User: The target is tRNA(fMet)-specific endonuclease VapC from Flavobacterium.

Target sequence: MNGNSIVLDTNIILYLLNGDEQLSAILSGMELFVSVISEIELLGYNGIGEDDKLKIKFFLSECSIISLDNEVKELSIKIKQKFKVKTPDAIIASTAIFFNLPLITADKGFEKISDLDLMIYQV

Starting nanobody, numbered sequentially: QVQLQESGGGLVQAGGSLRLSCAVSGILVDKNQMYWYRQAPGKQRELVAIINPRGDTAYADSAKGRFTISRDNTKNTVYLQMDNLKPEDTAVYYCNAVSDGRSYWGQGTQVTVSS

Reply: All structures and binding outcomes here are computed predictions, not measurements.

User: Is D100R in the nanobody predicted to be a gain-of-affinity swap?

Reply: No, it reduces predicted affinity. In CDR3, D100 rests against the target's E21, despite their like charges, and hydrogen-bonds to that residue's backbone. Arginine gains a salt bridge to E21 and keeps a backbone bond to the target's G19, but gives up the close fit and the bond to E21's backbone. Those may matter more than the charge pairing.

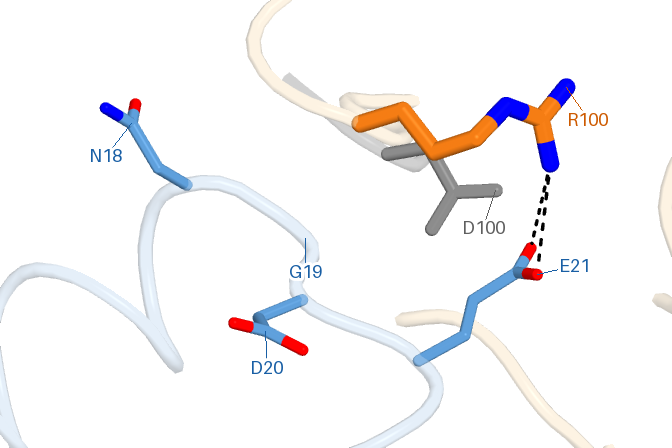
D100R beside target residues N18 to E21, with the old side chain gray, the new one orange and the target blue. Each close-up shows one of several predicted models, with close polar atoms joined by dashes; the description keeps to bonds found in a majority of the models.

User: What happens to predicted binding if we go with Q33Y?

Reply: It improves, making this variant the current lead. Q33 in CDR1 only grazes the target's F58, whereas tyrosine lies against that ring and hydrogen-bonds to the target's E62. An aromatic ring with a polar tip seems well suited to a hydrophobic patch bordered by an acid.

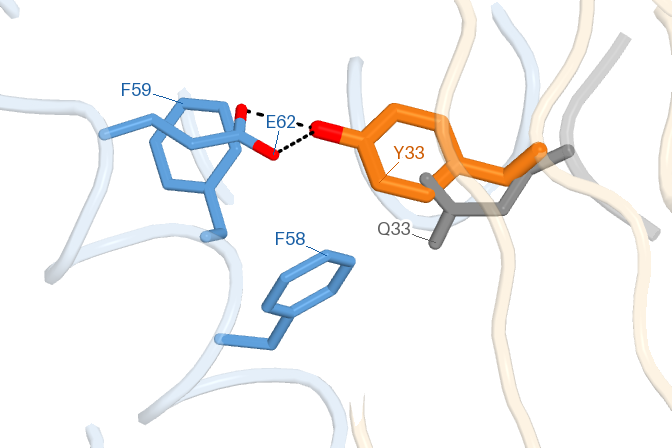
Q33Y near the target's F58, F59 and E62.

User: Is modelled binding enhanced by the I50L/N52T variant?

Reply: No, it is greatly diminished. In the current lead's CDR2, I50 nestles against the target's L54, K55 and F58, while N52 meets F58 and hydrogen-bonds to E62. The variant has no reliable docked structure. Different branching at 50 or shorter reach at 52 could spoil the fit, but the two cannot be separated here.

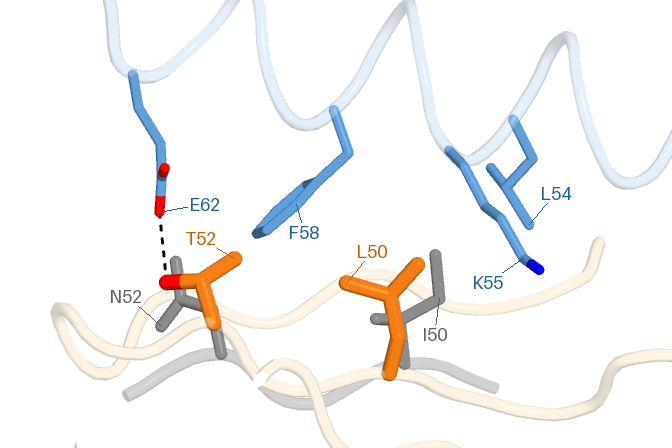
I50L/N52T with the target's L54, K55, F58 and E62.

User: Might the Y33G variant be expected to bind more poorly?

Reply: Yes, much poorer binding is expected, and its placement on the target becomes uncertain. Glycine removes both the ring that covers the target's F58 and the hydroxyl that reaches E62. It may also loosen CDR1.

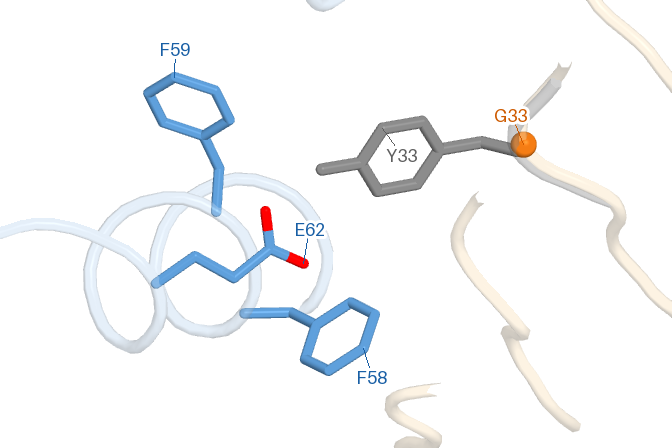
Y33G laid onto the earlier design's pose, near the target's F58, F59 and E62.

User: For predicted binding, is I50H/S99G an upgrade or a downgrade?

Reply: A large downgrade, with no dependable binding geometry. Histidine puts a polar ring where I50 meets the target's L54, K55 and F58, and glycine removes the hydroxyl through which S99 in CDR3 bonds to the target's E21. Either could be responsible.

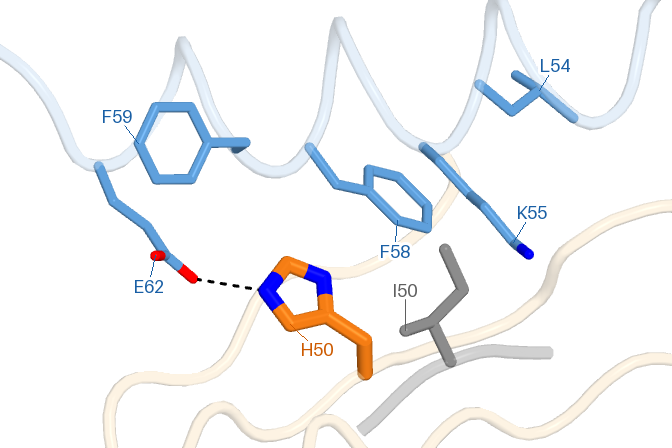
I50H among the target's L54, K55 and F58.

User: Does Y35W/Y59W bring a computed gain in affinity?

Reply: No, computed affinity falls sharply. Y35 in CDR1 leans on the target's K55, while Y59 in CDR2 only skims the target's L54. Tryptophan may be too bulky at one or both sites, but the variant's pose is too uncertain to tell.

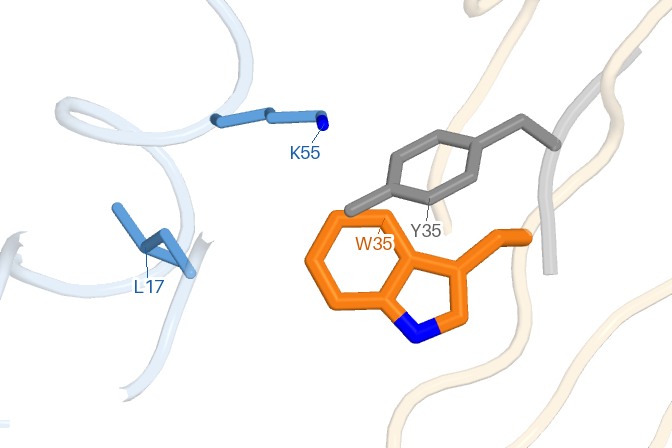
Y35W next to the target's L17 and K55.

User: What happens to modelled binding with G101R?

Reply: Nothing really; it is roughly unchanged. This CDR3 position keeps its backbone-to-backbone hydrogen bond with the target's N18. Arginine adds a salt bridge to the target's D20, and the nanobody's D100 no longer sits near that acid. The contacts look better, so they don't explain the flat result. The current lead keeps G101.

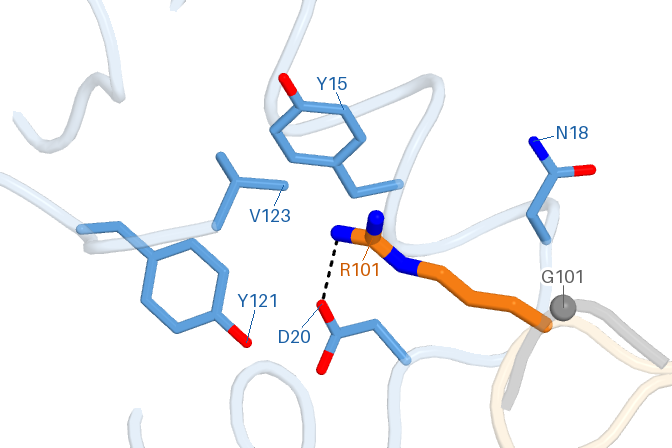
G101R near the target's N18 and D20.

User: Is predicted binding enhanced by Y33E/N52L?

Reply: No, it is severely diminished, and no convincing complex emerges. The nanobody's Y33 and N52 both touch the target's F58 and hydrogen-bond to E62. Glutamate would set a negative charge near that acid, and leucine's side chain cannot hydrogen-bond, so both swaps are plausible causes.

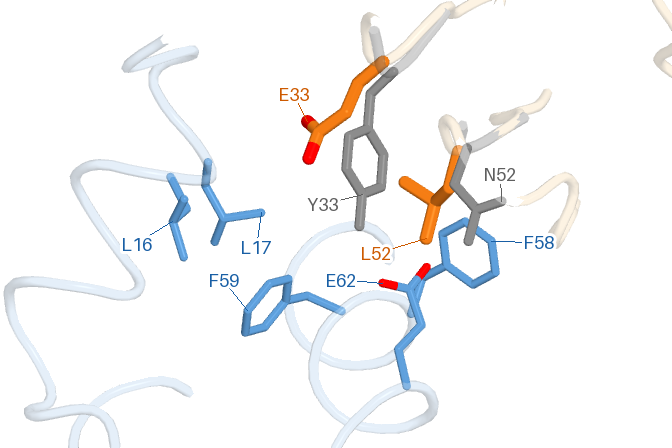
Y33E/N52L laid onto the earlier design's pose, near the target's F58, F59 and E62.

User: Might V98I/S99K be expected to bind more poorly?

Reply: No, it should bind better, and it becomes the current lead. In CDR3, isoleucine keeps valine's contact with the target's N18 while adding a carbon. Lysine trades serine's hydrogen bond to the target's E21 for side-by-side contact. A fuller fit or a positive charge near the acid may help, though no salt bridge appears and neither swap can be credited alone.

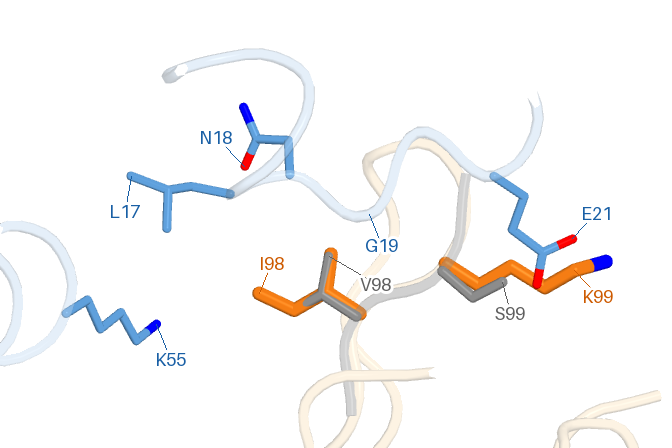
V98I/S99K with the target's N18 and E21.

User: Is D56R/D100N a predicted upgrade or downgrade for binding?

Reply: An upgrade, and both swaps carry into the current lead. In CDR2, R56 retains aspartate's contact with the target's F58 and also lies along E62, forming a salt bridge, although the nanobody's Y33 loses its own bond to E62. N100 preserves the hydrogen bonds to the backbone of the target's G19 and E21, while removing a negative charge near D20 and E21.

Both swaps suit an acidic surface, though their shares are unknown. Unlike the earlier arginine at 100, asparagine removes the repulsion while keeping aspartate's shape.

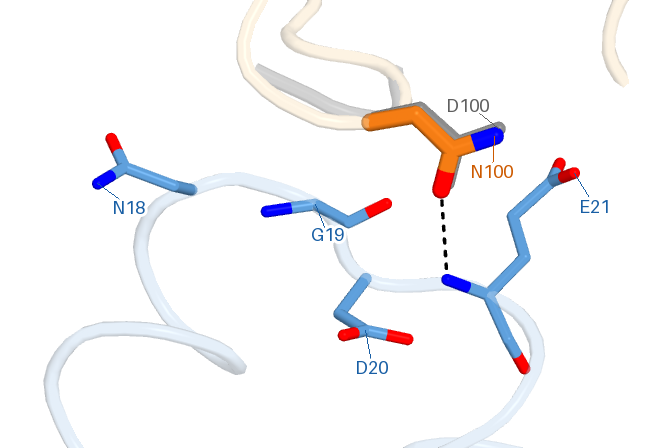
D100N beside the target's G19, D20 and E21.

User: Is Y35Q/N100H predicted to be a gain-of-affinity variant?

Reply: No, it greatly reduces predicted affinity. Q35 hardly reaches the target's K55, which tyrosine lies against. H100 loses both of asparagine's bonds to the target's backbone and only brushes N18 and G19. Two parts of the interface loosen together, so the blame cannot be divided.

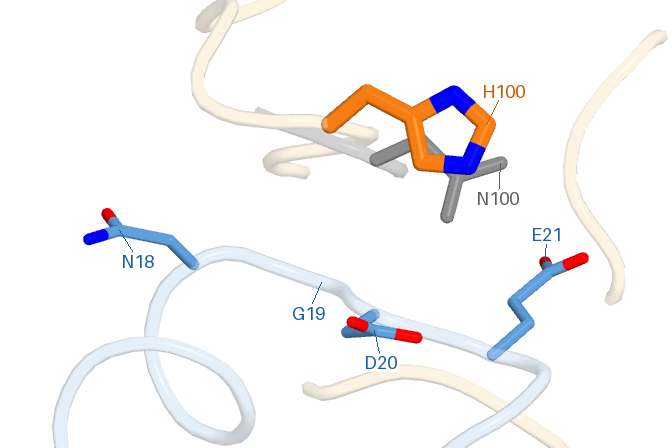
N100H alongside target residues N18 to E21.

User: What happens to computed binding if we go with I50F/N100H?

Reply: It gets much weaker. F50 still meets the target's L54, K55 and F58, but H100 exchanges the bonds to the target's G19 and E21 for a backbone bond to N18.

Elsewhere, the nanobody's Y33 leaves the target's F58 for L17, and its N32 engages E21. Its framework residue L47 loses contact with the target's L54, and its R54 loses a salt bridge to E62. This suggests the larger rings shift the nanobody's seating, though either could drive that.

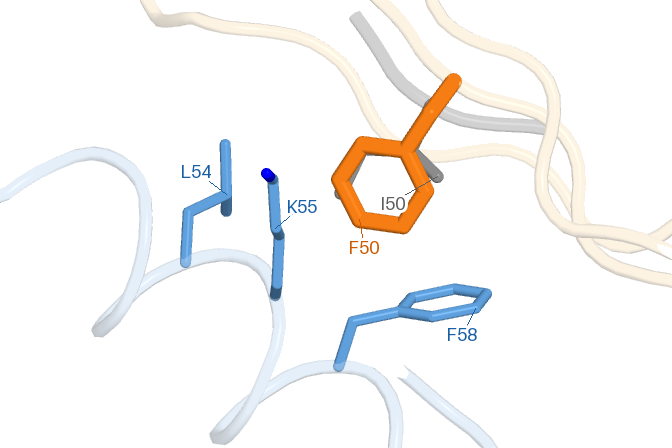
I50F against the target's L54, K55 and F58.

User: Is modelled binding enhanced by N32H/A58P?

Reply: No, it is strongly diminished. In CDR1, H32 presses against the target's E21 and hydrogen-bonds to it, where asparagine makes only glancing contact. In CDR2, P58 touches the target's F58 as alanine does. These contacts don't account for the loss; proline straining the backbone is one possibility.

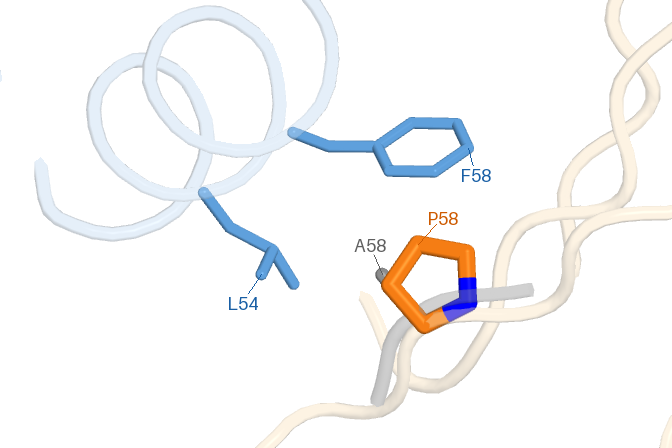
A58P near the target's L54 and F58.

User: Might Y33S/I50L be expected to bind more poorly?

Reply: Yes, far poorer binding is expected. S33 makes no lasting contact, giving up tyrosine's hold on the target's F58. L50 keeps F58 but loses the target's L54 and K55. The nanobody's N32 gains a hydrogen bond to the target's E21, which apparently cannot make up for the combined loss of packing.

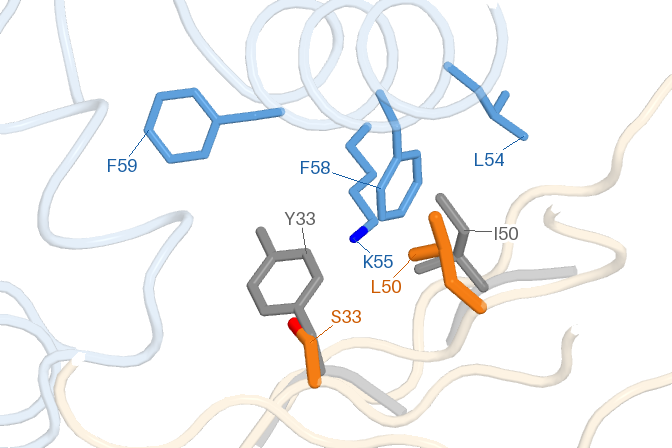
Y33S/I50L with the target's L54, K55 and F58.

User: For predicted binding, is I98F an upgrade or a downgrade?

Reply: A downgrade. Phenylalanine touches the target's N18 just as isoleucine does, so the contacts offer no clear explanation. This CDR3 site may prefer a compact, branched side chain to a broad ring.

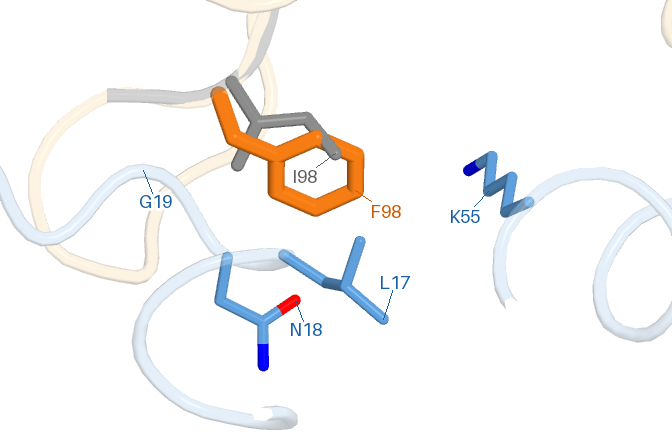
I98F near the target's L17, N18 and G19.

User: Is Y35L predicted to be a gain-of-affinity swap?

Reply: No, predicted affinity drops steeply. Leucine scarcely reaches the target's K55, and the nanobody's I50 also loses contact with the target's L54. Since this swap stands alone, it suggests that tyrosine's flat ring both supports the lysine's long side chain and helps seat the neighboring contacts.

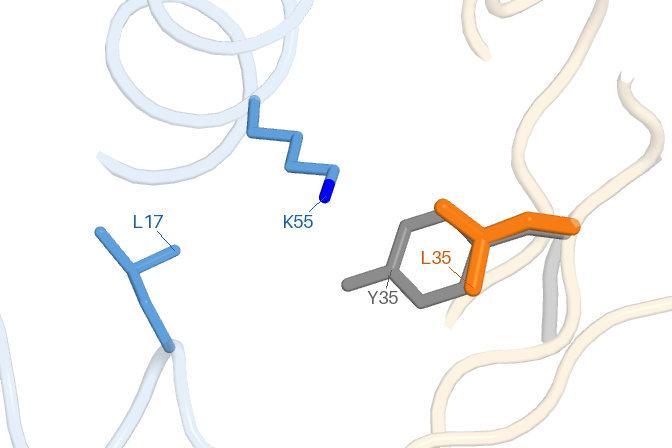
Y35L next to the target's L17 and K55.

User: Which design comes out best overall?

Reply: The one carrying Q33Y/D56R/V98I/S99K/D100N. It is predicted to bind far better than the starting nanobody, and its interface is modelled with confidence.

Final sequence: QVQLQESGGGLVQAGGSLRLSCAVSGILVDKNYMYWYRQAPGKQRELVAIINPRGRTAYADSAKGRFTISRDNTKNTVYLQMDNLKPEDTAVYYCNAIKNGRSYWGQGTQVTVSS

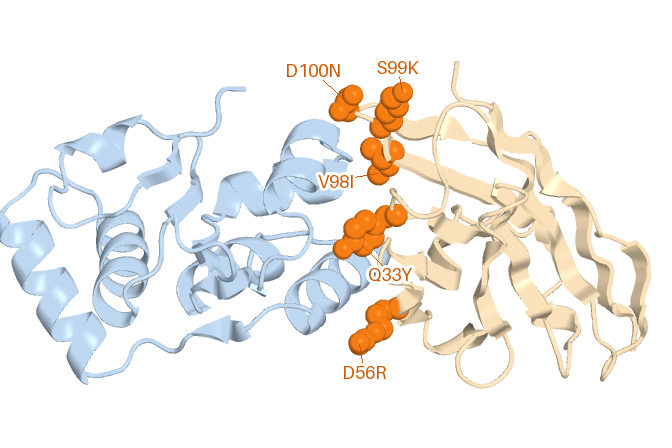
The whole final complex, with the target pale blue, the nanobody pale orange and the side chains that differ from the start as orange spheres.

User: What does this target want from a binder?

Reply: The predictions favor close packing around the target's helical L54, K55 and F58. The nanobody supplies aromatic Y33 against F58, Y35 against K55 and branched I50 against all three, with small A58 also touching F58. Framework residues Y37 and L47, never varied here, add hydrogen bonds to the target's K55 and D51, respectively.

Beside that patch, the predictions favor hydrogen-bond donors and positive charge facing the target's E62, provided by the nanobody's N52, R54 and R56. Along the target's N18 to E21, they favor a compact hydrophobic residue at nanobody position 98, lysine at 99 and a small neutral amide at 100, with backbone bonds from 100 and 101. The support for the residues at 56, 98, 99 and 100 comes largely from paired swaps.

The predictions argue against stripping the ring from 33, replacing Y35, or putting long or bulky side chains at 98 and 100. Every variant that alters I50 also fares far worse, though always with a second swap. An added salt bridge alone does not ensure better predicted binding: the favored designs improve charge matching while preserving the packing and backbone hydrogen bonds.